# Nanobody mutations against UniProt A3DCH1

The target is the protein with UniProt accession A3DCH1: NDLLYERTFDEGLCFPWHTCEDSGGKCDFAVVDVPGEPGNKAFRLTVIDKGQNKWSVQMRHRGITLEQGHTYTVRFTIWSDKSCRVYAKIGQMGEPYTEYWNNNWNPFNLTPGQKLTVEQNFTMNYPTDDTCEFTFHLGGELAAGTPYYVYLDDVSLYDP

The starting nanobody (VHH), numbered sequentially along its chain: QLQLVESGGGLVQPGGSLRLSCEASGFTFSDYSMEWYRQAPGKQRELVAVISSMGSTNYADSVKGRFTISRDNAKNTVYLQMNSLRPEDTAIYYCAKDRSTPWGVEEYWGKGTPVTVSS

Folding the sequences together gives this model.
Amino acid sequence: NDLLYERTFDEGLCFPWHTCEDSGGKCDFAVVDVPGEPGNKAFRLTVIDKGQNKWSVQMRHRGITLEQGHTYTVRFTIWSDKSCRVYAKIGQMGEPYTEYWNNNWNPFNLTPGQKLTVEQNFTMNYPTDDTCEFTFHLGGELAAGTPYYVYLDDVSLYDP
Amino acid sequence: QLQLVESGGGLVQPGGSLRLSCEASGFTFSDYSMEWYRQAPGKQRELVAVISSMGSTNYADSVKGRFTISRDNAKNTVYLQMNSLRPEDTAIYYCAKDRSTPWGVEEYWGKGTPVTVSS
């Protein structure tokens, strides 16, 4: 059972994925064809201004409930046309901003021309929380020289 | 001081239309994405529509084709045009924007404007 409403983008839809712009961060989004892959589409983030903070540019999916004791599989494919970093996390949308998965606090490095596919498990050891989001931070020191693109595809939060 | 003030809600018959407005102050409106959420009685608040600072839009499937989000940066206002209203659209509608905190970014919400769709 997957907790994400939109995962493949192949029908040209991206809701509820959307962007955050904060503290000088500026970005935009679209669903685009993946070159050389007929029928495959991806969510494309355009990073226009990195802003002041890592969280100043985001792409995110809200409306997630994590149930205590469940083990989830996080999976996504992400790439960029520039060398940049992305900090991915699943956690609370508001205070106290507990992060239930975050790749052990390490950003991912993206290399131009190389798709990165991530697959990891985590167990929800906290009380059930219906205030969660899956978000990618791309602002501040994480960013490359703007403007550039970051693509997300085949994203999943699976509860077996 | 950051403020979001929704207006334009009311009682309307099925098939009718309403135009919601959200006047913003206390920040540079043209630099931010704006969002509309709604909360029906007994349900969680749900995202309805988004408009980026560049004008790109995204809609929940339940409202796509019936609702249109737009913005007027000169008036610091985001709108939600709601057409072909149905009883299931009954909710309190909130506009929202991201706000920086020491921990990251959280949603800042207006007070909401109630919409009732009923015969």

All structures and binding effects here come from computation rather than measurement.

1. Q: Which way does predicted binding move with Asn58→Val/Glu106→Trp? A: Downward, so the starting design remains the template. Its CDR2 Asn58 lies against target Cys14, Phe15 and Phe29 and hydrogen-bonds to the Trp17 backbone, while CDR3 Glu106 bonds to target Tyr97. Losing those bonds may matter, but the mutant cannot be placed reliably on the target.

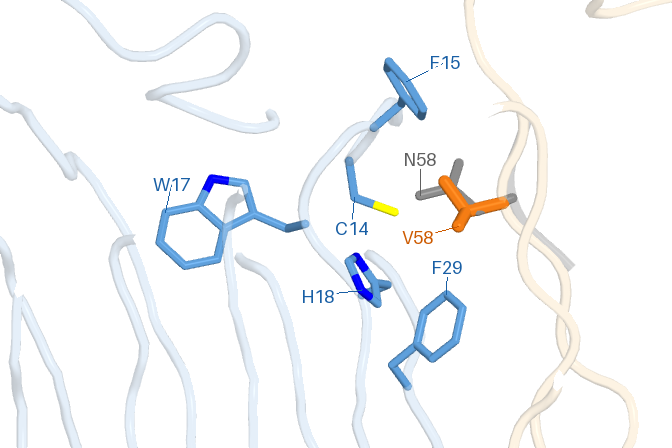
Asn58→Val near target Cys14, Phe15, Trp17 and Phe29, with the old side chain gray, the new orange and target residues blue. Here and below, any dashes link polar atoms that lie close in one sampled model; the text goes by what most predictions agree on, which may be fewer bonds.

2. Q: Does Asn58→Val/Gly104→Leu improve predicted binding? A: No, it makes it far worse, and the binding mode becomes uncertain. Valine again removes a polar side chain, and leucine may crowd CDR3 where Gly104 grazes target Trp55. The two effects cannot be separated.

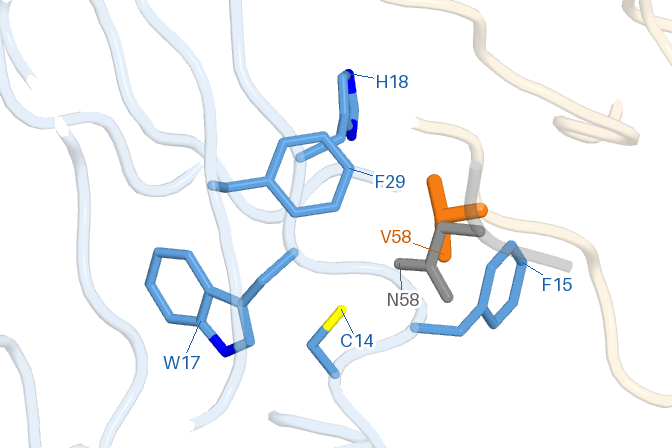
Asn58→Val with target Cys14, Phe15, Trp17, His18 and Phe29.

3. Q: Does Asp98→Gln/Trp103→Met leave predicted binding unchanged? A: No, it goes down. In CDR3, Gln98 trades a salt bridge with target Arg60 for hydrogen bonds to His18 and the Thr19 backbone. Met103 still rests on target Tyr97, but binder Ser100 loses its bonds to target Asp22 and Ser23. The lost charge pair plausibly contributes.

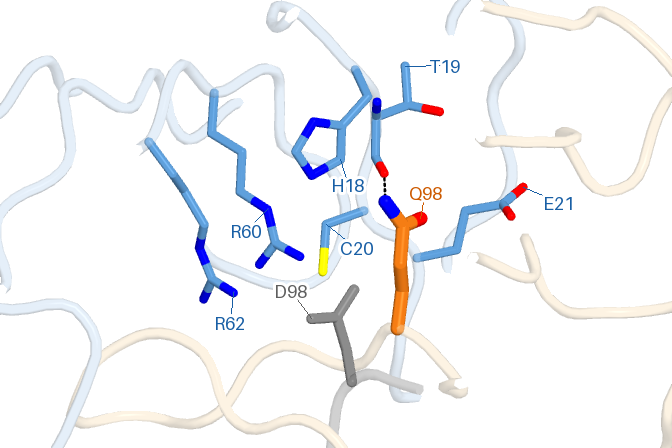
Asp98→Gln with target His18, Thr19, Cys20 and Arg60.

4. Q: Is Asn58→Thr/Val105→Thr predicted to bind less or more avidly than the template? A: More avidly, and it becomes the template. Thr58 bonds to the target's Phe15 backbone and stays against Phe29. In CDR3, Thr105 keeps valine's contacts with target Asp22 and Trp55, adding a hydrogen bond to Gln58 and a backbone bond to Tyr97. Threonine's compact shape and hydroxyl may suit both partly polar sites.

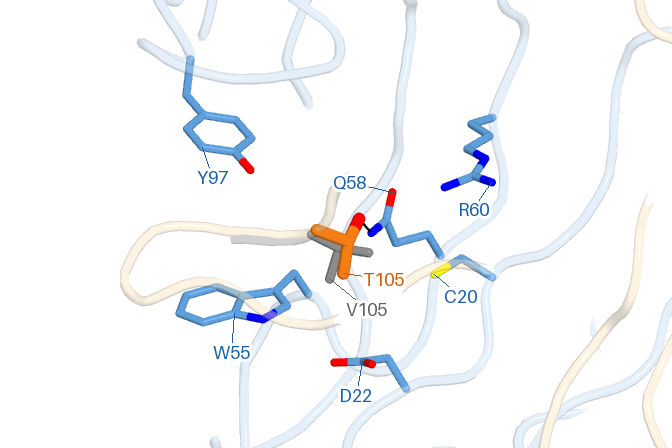
Val105→Thr with target Asp22, Trp55, Gln58 and Tyr97.

5. Q: How is Thr105→Lys expected to bind compared with the template? A: Far more weakly. No dependable complex emerges, but a long, charged lysine probably cannot fit where threonine nestles among target Asp22, Trp55 and Gln58.

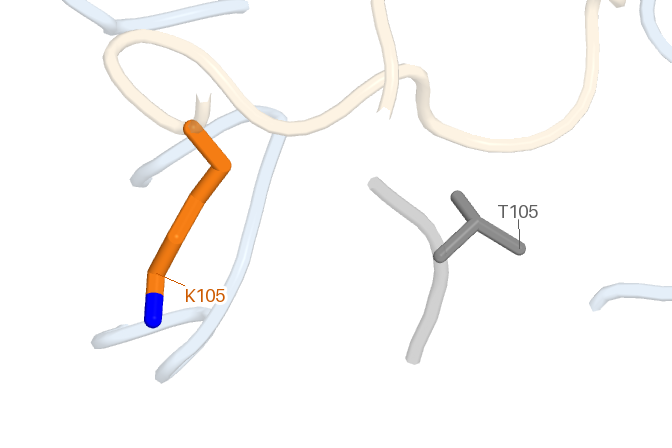
Thr105→Lys, with the old binder overlaid on the new pose.

6. Q: Does Gly104→Ser cost anything in predicted binding? A: Yes, a great deal. The template's Gly104 backbone hydrogen-bonds to target Trp55, whereas the mutant's placement is unclear. The loop may need glycine's small size or unusual backbone freedom, which would also fit the leucine result.

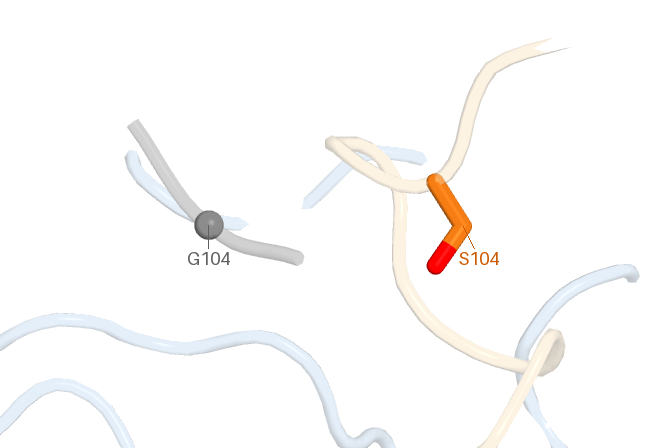
Gly104→Ser, with the old binder overlaid on the new pose.

7. Q: Which way does predicted binding move with Pro102→Arg? A: It stays about flat, and the template keeps proline. Either residue at this CDR3 position only brushes target Trp55, which may explain why such different chemistry is tolerated.

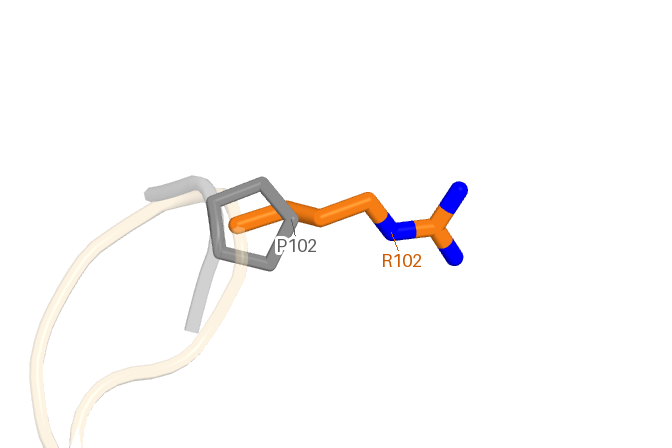
Pro102→Arg in close-up.

8. Q: Does Met54→Ala improve predicted binding? A: No, it is roughly neutral and is not kept. In CDR2, alanine retains methionine's contact with target Asp28 but no longer reaches Ile48, suggesting that this hydrophobic contact adds little.

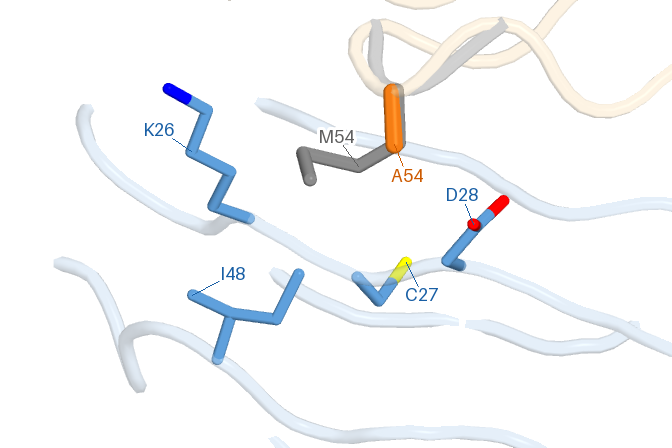
Met54→Ala with target Lys26, Cys27, Asp28 and Ile48.

9. Q: Does Met54→Asn leave predicted binding unchanged? A: No, it goes up, giving a new template. Asn54 only skims target Asp28. Nearby, binder Ser30 and Asp31 gain backbone bonds to target Lys26 and Ser23, while binder Ser33 and Ser52 lose bonds to target Glu21 and Asp28. A polar residue may suit these charged surroundings, but the contacts offer no clear explanation.

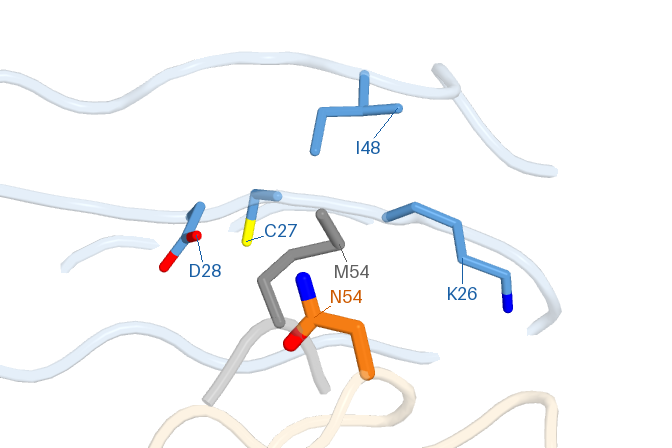
Met54→Asn with target Lys26, Cys27, Asp28 and Ile48.

10. Q: Is Ser30→Gln/Val50→Met predicted to bind less or more avidly than the template? A: Far less avidly. CDR1 Gln30 loses the backbone bond to target Lys26, and neighboring binder Asp31 lets go of target Ser23. CDR2 Met50 gives up valine's packing against target His18 and hardly reaches Thr19 or Phe29. Either mutation could be responsible.

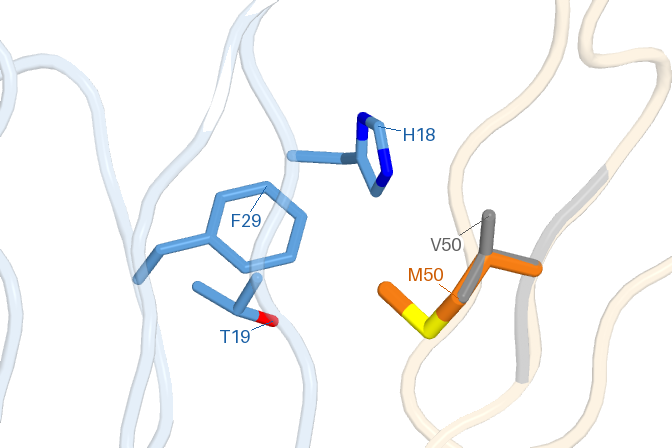
Val50→Met with target His18, Thr19 and Phe29.

11. Q: How is Val50→Leu/Ser100→Asn expected to bind compared with the template? A: Much more weakly, with no trustworthy geometry to inspect. The template's CDR3 Ser100 hydrogen-bonds to target Asp22, Ser23 and Trp55. The larger asparagine may disrupt that network, or leucine may fit poorly against target His18.

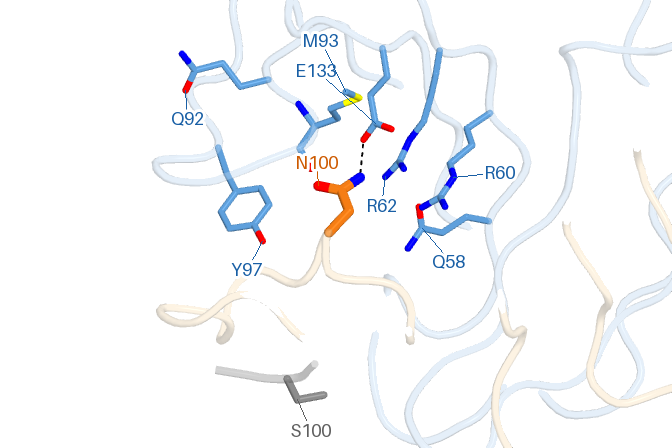
Ser100→Asn with target Gln58, Arg60, Arg62 and Tyr97, the old binder overlaid on the new pose.

12. Q: Does Glu35→Tyr/Val50→Phe cost anything in predicted binding? A: No, it gains, and becomes the template. CDR1 Tyr35 gives up salt bridges with target Arg60 and Arg62, but hydrogen-bonds to Arg60 and leans on His18. Phe50 extends valine's contact with target His18 to Thr19 and Phe29. Together, the rings seem to cover this strand surface well enough to outweigh the lost charge pairs.

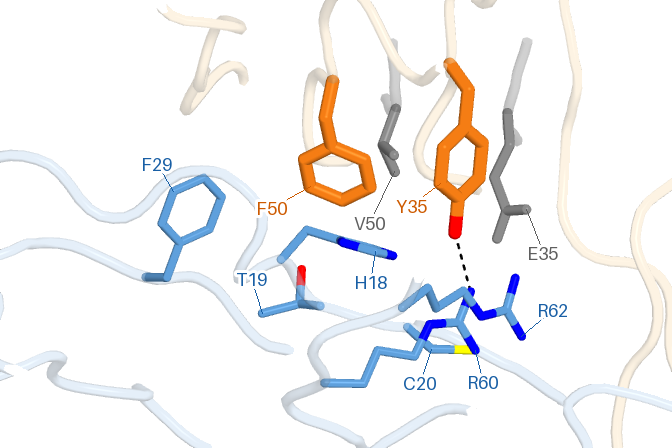
Glu35→Tyr/Val50→Phe with target His18, Thr19, Phe29, Arg60 and Arg62.

13. Q: Which way does predicted binding move with Phe50→Ser/Glu106→Asp? A: Sharply downward. Ser50 scarcely meets target His18 and loses Thr19 and Phe29. Asp106 gains a backbone bond to target Tyr97, which glutamate only grazes, so the missing ring is the likelier cause, though it is not tested alone.

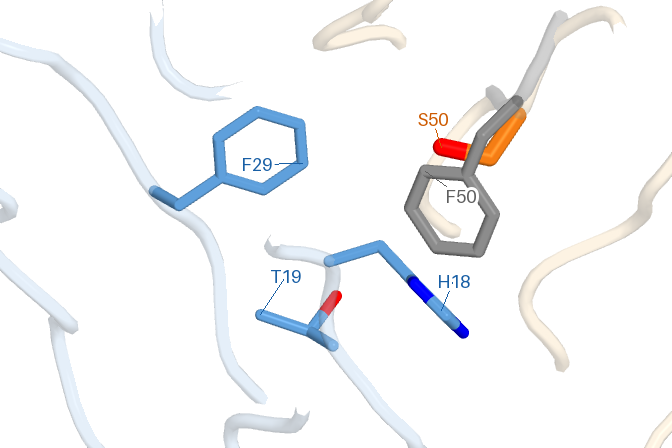
Phe50→Ser with target His18, Thr19 and Phe29.

14. Q: Does Ser56→Trp/Thr105→Ile improve predicted binding? A: No, it makes it far worse, leaving the complex poorly defined. The template's CDR2 Ser56 bonds to target Asp28 beside Phe29, where tryptophan may be too bulky. Isoleucine also puts a larger, nonpolar group beside target Asp22.

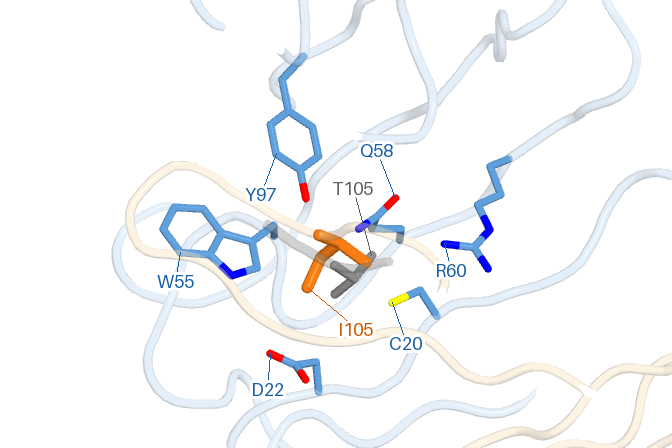
Thr105→Ile with target Asp22, Trp55, Gln58 and Tyr97.

The best design is mutant 12, which carries Glu35→Tyr/Val50→Phe/Met54→Asn/Asn58→Thr/Val105→Thr. It is predicted to bind far better than the start, with a confidently modelled interface.

Its sequence: QLQLVESGGGLVQPGGSLRLSCEASGFTFSDYSMYWYRQAPGKQRELVAFISSNGSTTYADSVKGRFTISRDNAKNTVYLQMNSLRPEDTAIYYCAKDRSTPWGTEEYWGKGTPVTVSS

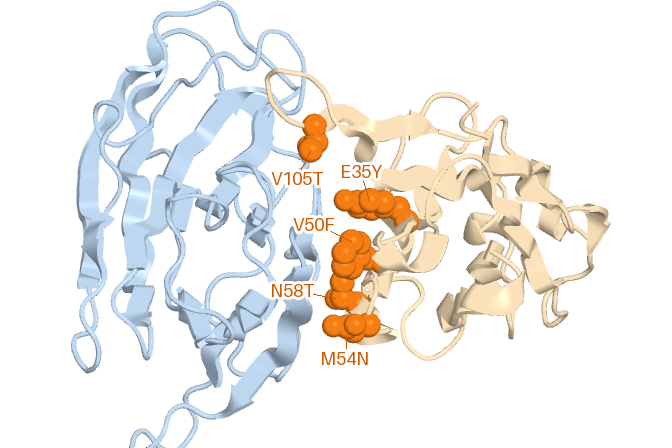
The final complex, with the target pale blue, the binder pale orange and side chains that differ from the start as orange spheres.

The predictions favor aromatic residues at binder positions 35 and 50, covering target His18, Thr19 and Phe29. Around them, they favor compact polar side chains: Thr58 by the target's Phe15 backbone, Thr105 against target Asp22, and Asn54 beside target Asp28. Only Asn54 is credited on its own, since the other gains come in pairs.

The favored interface also keeps binder serines bonded to the target's acidic residues: Ser33 and Ser53 to Glu21, Ser52 and Ser56 to Asp28, and Ser100 to Asp22. Binder Asp98 and Glu107 pair with target Arg60 and Arg62.

The predictions argue most directly against replacing binder Gly104 or placing lysine at 105. With less certainty, the double mutants warn against enlarging Ser56 or Ser100, neutralizing Asp98, putting valine at 58 or removing the ring at 50.